# Substitutions in a minibinder against a DUF4351 protein

The target is a DUF4351 domain-containing protein from Eisenbergiella.

Target sequence: MSIFEYNEEEEMRKLREGEREIWEKRGKAKGKAEDLLLILEFRWTVPGWLKERIFQEADALQLESWMKAAMSAGTMKDFLEKTGLSET

Starting minibinder, 90 residues: DDEEDDDKIYKKFSKLSLKEFKKLLEALMRFYQDVLDDDDDNKESKKEFRELLKDFRKLNKKKKSKGTDKEDYIKKFYKLWKIFTKLFSN

A model of the two together, with the target as the first chain:
């Protein structure tokens, strides 16, 4: 039982560090997804499939690239062409 | 054409509530911090952006002369929007 307590304490520490990293990554992506959607909805009507795709994206750098496209595009069609996003 | 022009964008700003306006502004400021913090590009536009940000912070402190006009927020935000689109234009 004592051996399990030593391993358990170290494993819990590793799990907390891993969970912190995942949580921070999720928090960054979620924040960027919310910001991207605010910009898109200000400019255009956002279809539901696109909103779902944006909130499913876990890569903050991908969302950042989409935000660049959202600022440079002239229309929703142009945004979709720049990003390669489609309902499929 | 189908491209948004300045009058259409200005009208969209006028339809925002103050709460929605602040949320959009904060989203743009976070975007600026993440993307436009490159070393040498667009230094003049970055300085112009920081000065407009200071103006927004003064307005947001609610130092309202009686009946602060939403139009003042719209005009300043429109200038900020133009700077952002210029930074990302080819």
């Amino acid at each position: 039982m004592s051996i399990f307590e030593y391993n358990e304490e170290e494993e819990m520490r590793k799990l907390r560090e891993g969970e912190r990293e995942i949580w921070e990554k999720r928090g960054k992506a979620k924040g960027k997804a919310e910001d991207l959607l605010l910009i898109l909805e200000f400019r255009w009507t956002v279809p539901g499939w696109l909103k779902e795709r944006i909130f499913q994206e876990a890569d903050a750098l991908q969302l950042e690239s989409w935000m660049k496209a959202a600022m440079s595009a002239g229309t929703m069609k142009d945004f979709l062409e720049k990003t390669g996003l489609s309902e499929t | 054409d189908d491209e948004e022009d300045d009058d259409k964008i200005y009208k969209k700003f006028s339809k925002l509530s103050l709460k929605e306006f602040k949320k959009l502004l904060e989203a743009l400021m976070r975007f600026y911090q993440d993307v436009l913090d490159d070393d040498d590009d667009n230094k003049e536009s970055k300085k112009e952006f920081r000065e407009l940000l200071k103006d927004f912070r003064k307005l947001n402190k609610k130092k309202k002369s009686k009946g602060t006009d939403k139009e003042d927020y719209i005009k300043k935000f429109y200038k900020l929007w133009k700077i952002f689109t210029k930074l990302f234009s080819n």

All structures and binding effects here are computed, not measured.

## K12N

Is the K12N mutant a stronger or a weaker binder than the starting design?

Prediction: Neither; it binds about equally, and the start remains the current lead. In the binder's first helix, K12 rests on target F42 and hydrogen-bonds to the backbone of target R43. Asparagine still rests on F42 and bonds to that residue's backbone instead, suggesting that the positive charge is dispensable.

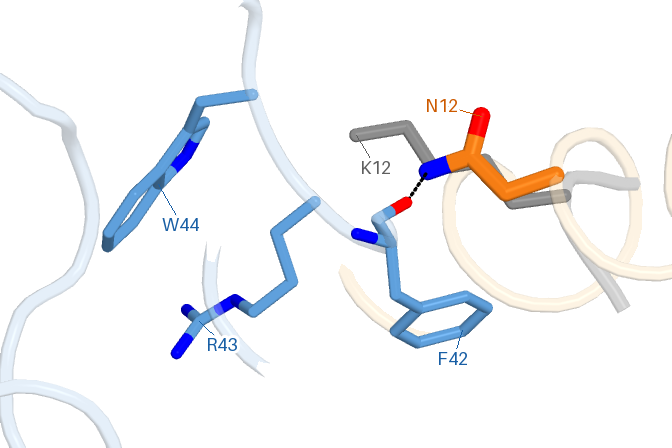
K12N beside target F42, R43 and W44, with the old side chain gray, the new one orange and the target's residues blue. Only one of the repeated predictions is pictured each time, with dashes for its possible hydrogen bonds; the text follows the consensus of the predictions, so the two can differ.

## E3A/L24A/F31L/D34P

Would E3A/L24A/F31L/D34P be a stronger or a weaker candidate for binding?

Prediction: Far weaker, it seems. In the current lead, L24 packs against target I39 and F42, F31 lies on target M67, K68 and M71, and D34 forms a salt bridge with target K32, while E3 has no steady partner. The mutant cannot be placed reliably on the target. Shrinking two hydrophobic side chains and putting proline into helix 2 could each contribute.

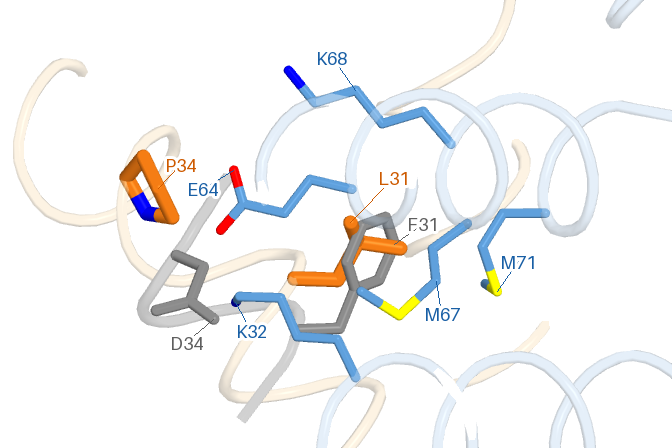
F31L and D34P near target K32, E64, M67, K68 and M71.

## E3M/F13I/L16V/W81L

Is E3M/F13I/L16V/W81L likely to make the binder stickier?

Prediction: No, likely less sticky. I13 preserves the contact with target F42, but V16 loses it, and M3 only grazes target R43. L81 keeps none of the tryptophan's packing on target F42, R43 and M71. Thinner coverage of this largely hydrophobic patch is a plausible cause.

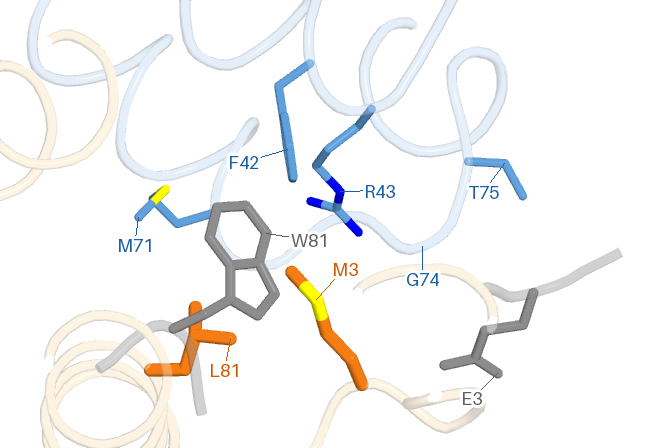
W81L and E3M with target F42, R43 and M71.

## F31K

Does F31K tend to improve or spoil binding?

Prediction: It tends to spoil it badly. The binder's phenylalanine in helix 2 lies against target M67, K68 and M71, and with lysine no convincing bound arrangement emerges. A flexible, charged side chain probably suits neither the two methionines nor the like-charged K68.

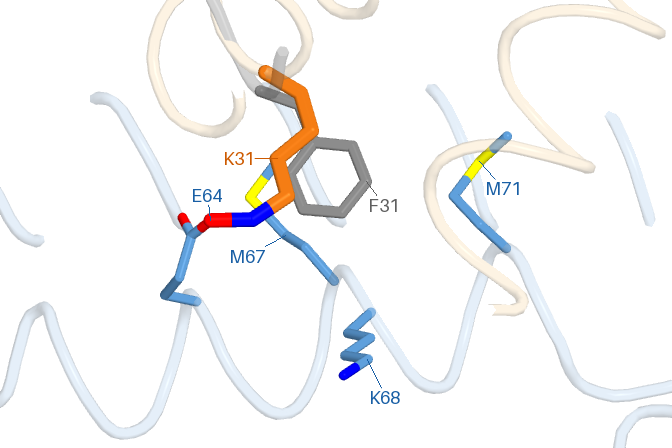
F31K among target E64, M67, K68 and M71.

## K23V/R30V/V35I/F84A

In brief, what is the effect of K23V/R30V/V35I/F84A on binding?

Prediction: Strongly negative. In the current lead, K23 brushes target L38, R30 forms a salt bridge with target D35, V35 meets target E64 and K68, and F84 covers target M71. The mutant's placement is too uncertain to assign contacts. Removing the bridging charge and the aromatic ring may both matter, but their effects cannot be separated.

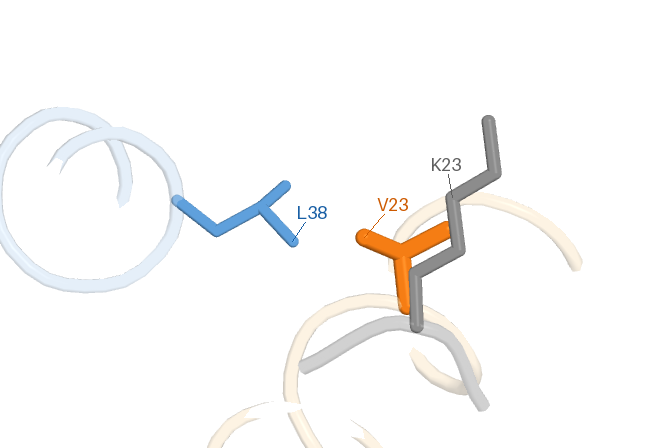
K23V beside target L38, with the mutant laid onto the earlier design's pose.

## D2K

If D2K were the only difference from the current lead, would binding remain the same?

Prediction: Yes, about the same. Neither aspartate nor lysine makes a lasting target contact from this loop at the binder's N-terminus, which probably explains why reversing the charge matters little.

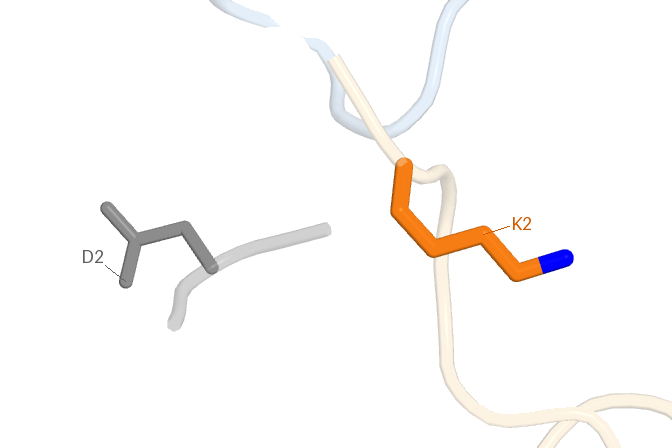
D2K, with the old binder laid onto the new pose and no target residue close enough to draw.

## F88L

Which better describes F88L: a stronger binder than the current lead, or a weaker one?

Prediction: Neither; it binds equivalently. From the binder's helix 4, leucine reaches target K68 and M71, as phenylalanine does. An aliphatic side chain appears sufficient for this contact.

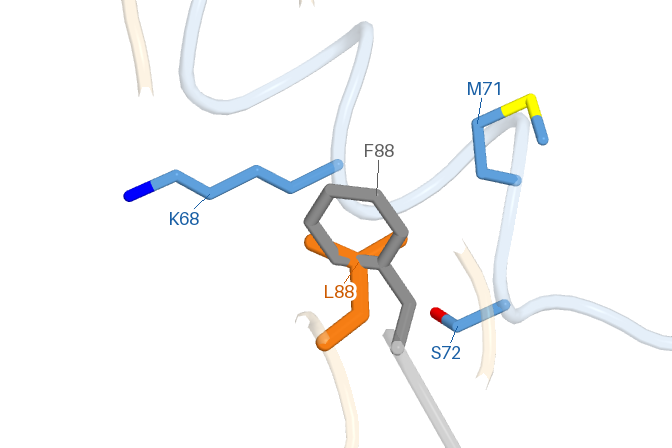
F88L near target K68, M71 and S72.

## I9L

Would I9L be a stronger or a weaker candidate?

Prediction: Neither; it seems equivalent. I9 in helix 1 only skims target F42, whereas leucine packs against it, and binder L24 gains a contact with target L38. These added contacts bring no clear predicted benefit.

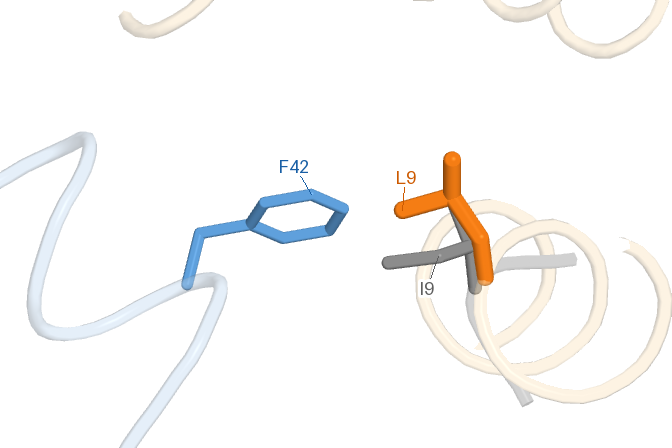
I9L beside target F42.

## D34N

Is D34N likely to make the binder stickier toward the target?

Prediction: No, binding is likely unchanged. The neutral amide gives up the salt bridge from helix 2 to target K32 and only brushes target K32 and E64. That charge pair therefore seems to contribute little.

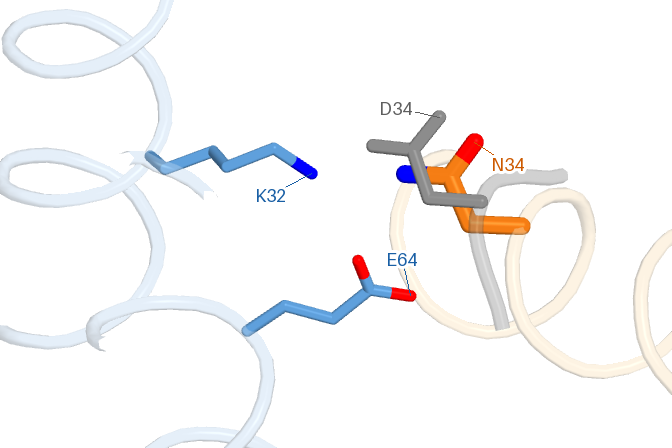
D34N with target K32 and E64.

## D2L/E3D/L28V/F88H

Does D2L/E3D/L28V/F88H tend to improve binding or spoil it?

Prediction: It seems to do neither. Binder positions 2 and 3 still have no steady partners. V28 in helix 2 loses leucine's packing on target I39 and M71, and H88 trades target K68 and M71 for a faint touch on S72. The binder also shifts, which may compensate, but the contacts alone do not explain the tolerance.

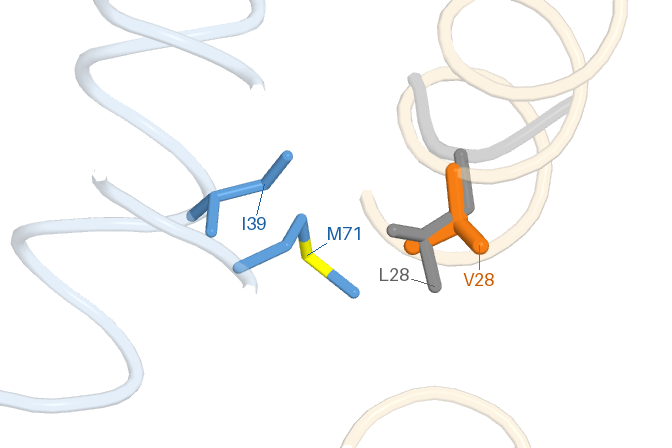
L28V near target I39 and M71.

## R30W

What does R30W do to binding, in short?

Prediction: The effect is strongly negative. Arginine in helix 2 forms a salt bridge with target D35, which the uncharged tryptophan hardly reaches. Neighbouring binder F31 also comes away from target K68 and M71. The cost may thus reflect both the lost charge pair and packing disturbed by a bulky ring.

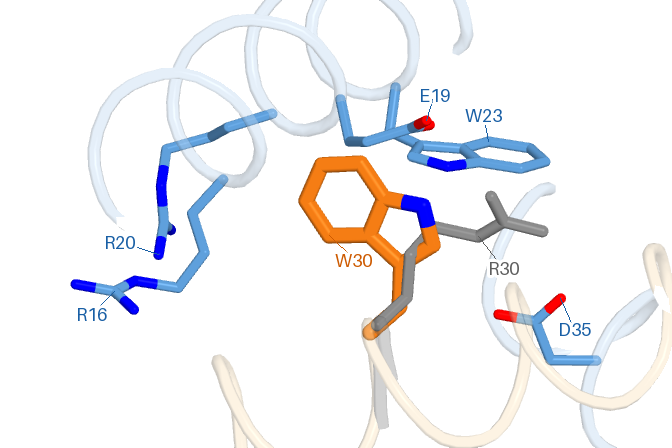
R30W with target R16, E19, R20, W23 and D35, the old binder laid onto the new pose.

## K12R/R30N/F31Y/F84V

If K12R/R30N/F31Y/F84V were the only changes, would binding remain the same?

Prediction: No, it would decrease. R12 stays on target F42 without the backbone bond to target R43, and N30 loses the bridge to target D35. Y31 keeps target M67 but exchanges K68 and M71 for packing and a backbone hydrogen bond at target E64. V84 still meets target M71. New contacts from binder L24 to target L38 and from binder W81 to target I39 apparently fail to offset the losses.

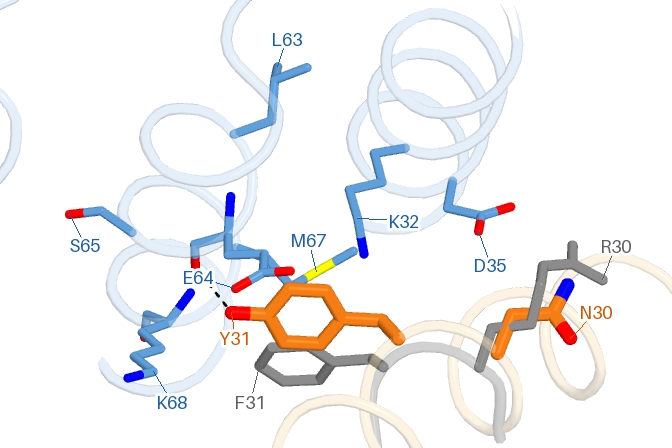
F31Y and R30N near target K32, D35, E64, M67 and K68.

## D2W

Is D2W better described as a stronger or a weaker binder?

Prediction: Neither; it binds about equally. Like aspartate, tryptophan finds no stable target partner from the binder's terminal loop, so its large surface seems to go unused.

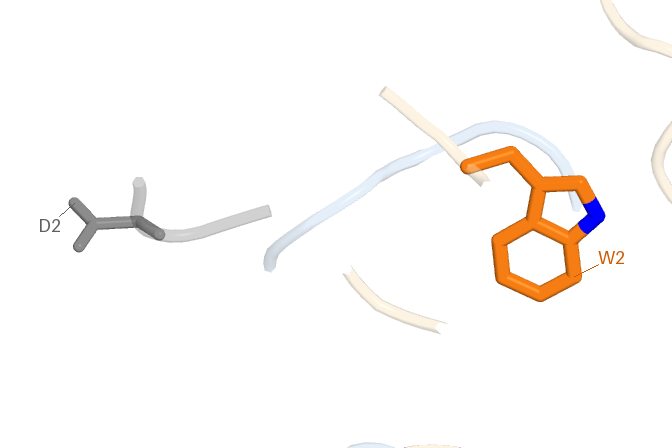
D2W, with the old binder overlaid on the new pose and no target residue within drawing range.

## I9F/K12R/L28M/F88V

Would I9F/K12R/L28M/F88V be a stronger or a weaker candidate?

Prediction: Far stronger, it seems, and it becomes the current lead. F9 packs against target F42, which isoleucine only skims. R12 also lies on F42 and hydrogen-bonds to its backbone in place of target R43's. M28 leaves target M71 and just grazes I39, while V88 retains target K68 and M71.

The binder shifts, bringing its K23 and L24 onto target L38 and its F31 onto target E64. Binder F31 loses target M71, and binder V35 loses target K68. Aromatic packing around target F42 and the new fit are plausible reasons for the gain, but none of these substitutions is tested alone.

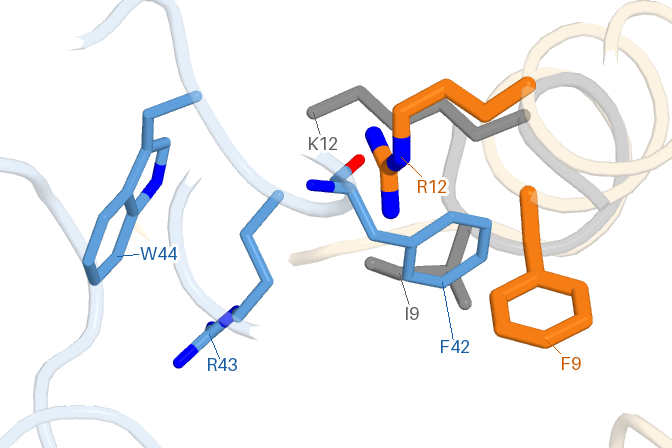
K12R and I9F beside target F42, R43 and W44.

## R12H

Is R12H likely to make the current lead stickier?

Prediction: No, likely unchanged, so R12 stays. Histidine loses the hydrogen bond to the backbone of target F42 but lies against target F42 and R43. The bond appears optional when packing is preserved.

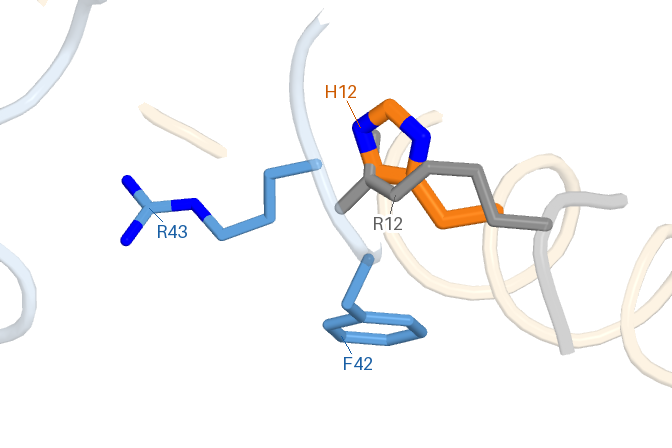
R12H with target F42 and R43.

## D5V

Does D5V tend to improve or spoil binding to the target?

Prediction: It tends to improve it, and this mutant becomes the current lead. The substitution removes a negative charge from the binder's acidic N-terminal loop. Neither side chain touches the target steadily, so the contacts do not explain the gain.

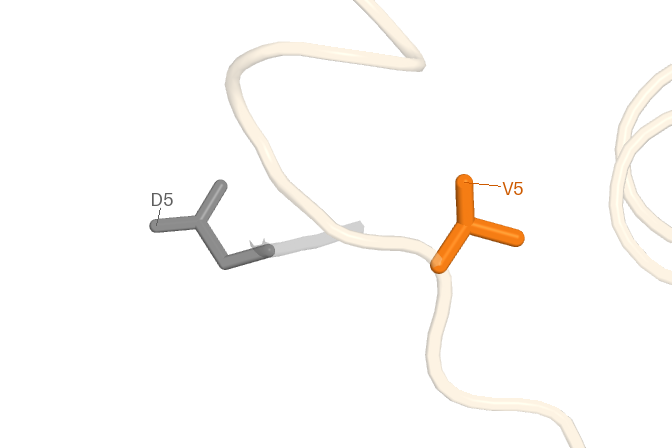
D5V, with the old binder laid onto the new pose and no target residue near enough to show.

## W81H

In a word or two, what is the effect of W81H on binding?

Prediction: Strongly negative. From helix 4, W81 spans target I39, F42, R43 and M71, whereas the smaller, more polar histidine merely brushes M71. The binder moves, and its K23, F77 and V88 lose target L38, F42 and M71, respectively. Binder F9 gains target R43 and binder M28 gains target I39 and M71, but these apparently cannot replace the broad indole ring.

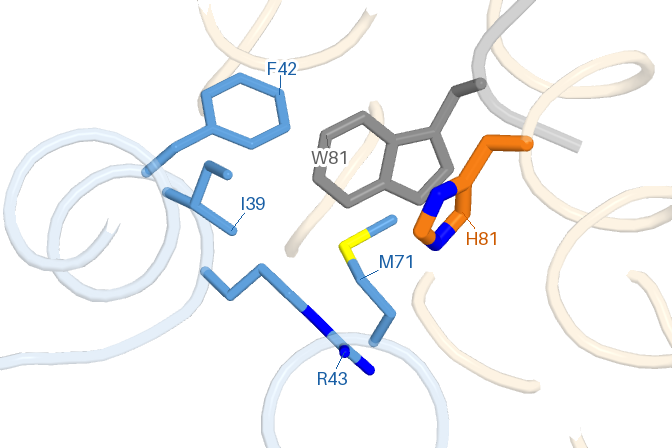
W81H among target I39, F42, R43 and M71.

## K8E

If K8E were the only difference from the current lead, would binding stay the same?

Prediction: Yes, about the same, and K8 is kept. This position in helix 1 has no persistent target contact with either charge, which fits the neutral result.

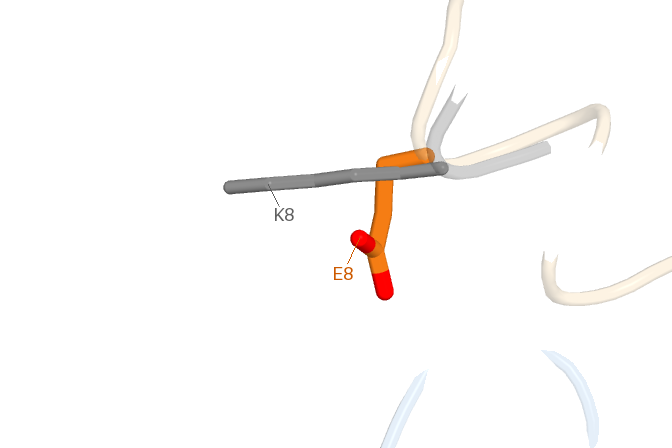
K8E, with no target residue close enough to draw.

## The best design and what the target wants

The best design carries D5V/I9F/K12R/L28M/F88V. It is predicted to bind far better than the start, with a confidently modelled interface.

Final sequence: DDEEVDDKFYKRFSKLSLKEFKKLLEAMMRFYQDVLDDDDDNKESKKEFRELLKDFRKLNKKKKSKGTDKEDYIKKFYKLWKIFTKLVSN

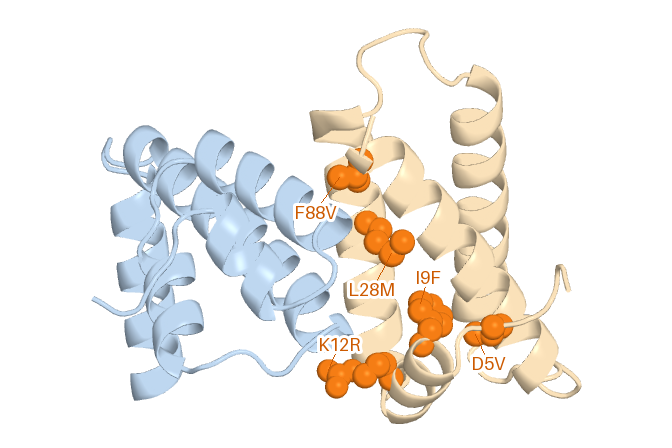
The whole final complex, with the target pale blue, the binder pale orange and side chains that differ from the start as orange spheres.

The predictions favor broad hydrophobic coverage of target L38, I39, F42, M67 and M71. Binder F9, R12, L16, L24, F77 and W81 surround target F42, while binder W81, F84 and V88 cover target M71. Single substitutions point most clearly to three binder positions: a large aromatic at 81, a hydrophobic side chain such as phenylalanine at 31, and arginine at 30 to pair with target D35.

Other binder positions are more forgiving. Position 12 accepts several polar side chains that still reach target F42, position 34 can lose its charge, and position 88 can be a smaller aliphatic residue. The substitutions tried at 2 and 8 matter little. I9F/K12R/L28M/F88V is favored as a set, and valine at 5 helps for reasons that remain unclear.

The predictions argue against lysine at 31, tryptophan at 30 and smaller side chains at 81. They also disfavor the combinations that put alanine at 24 or 84 or proline at 34, although the individual costs of those substitutions are unknown.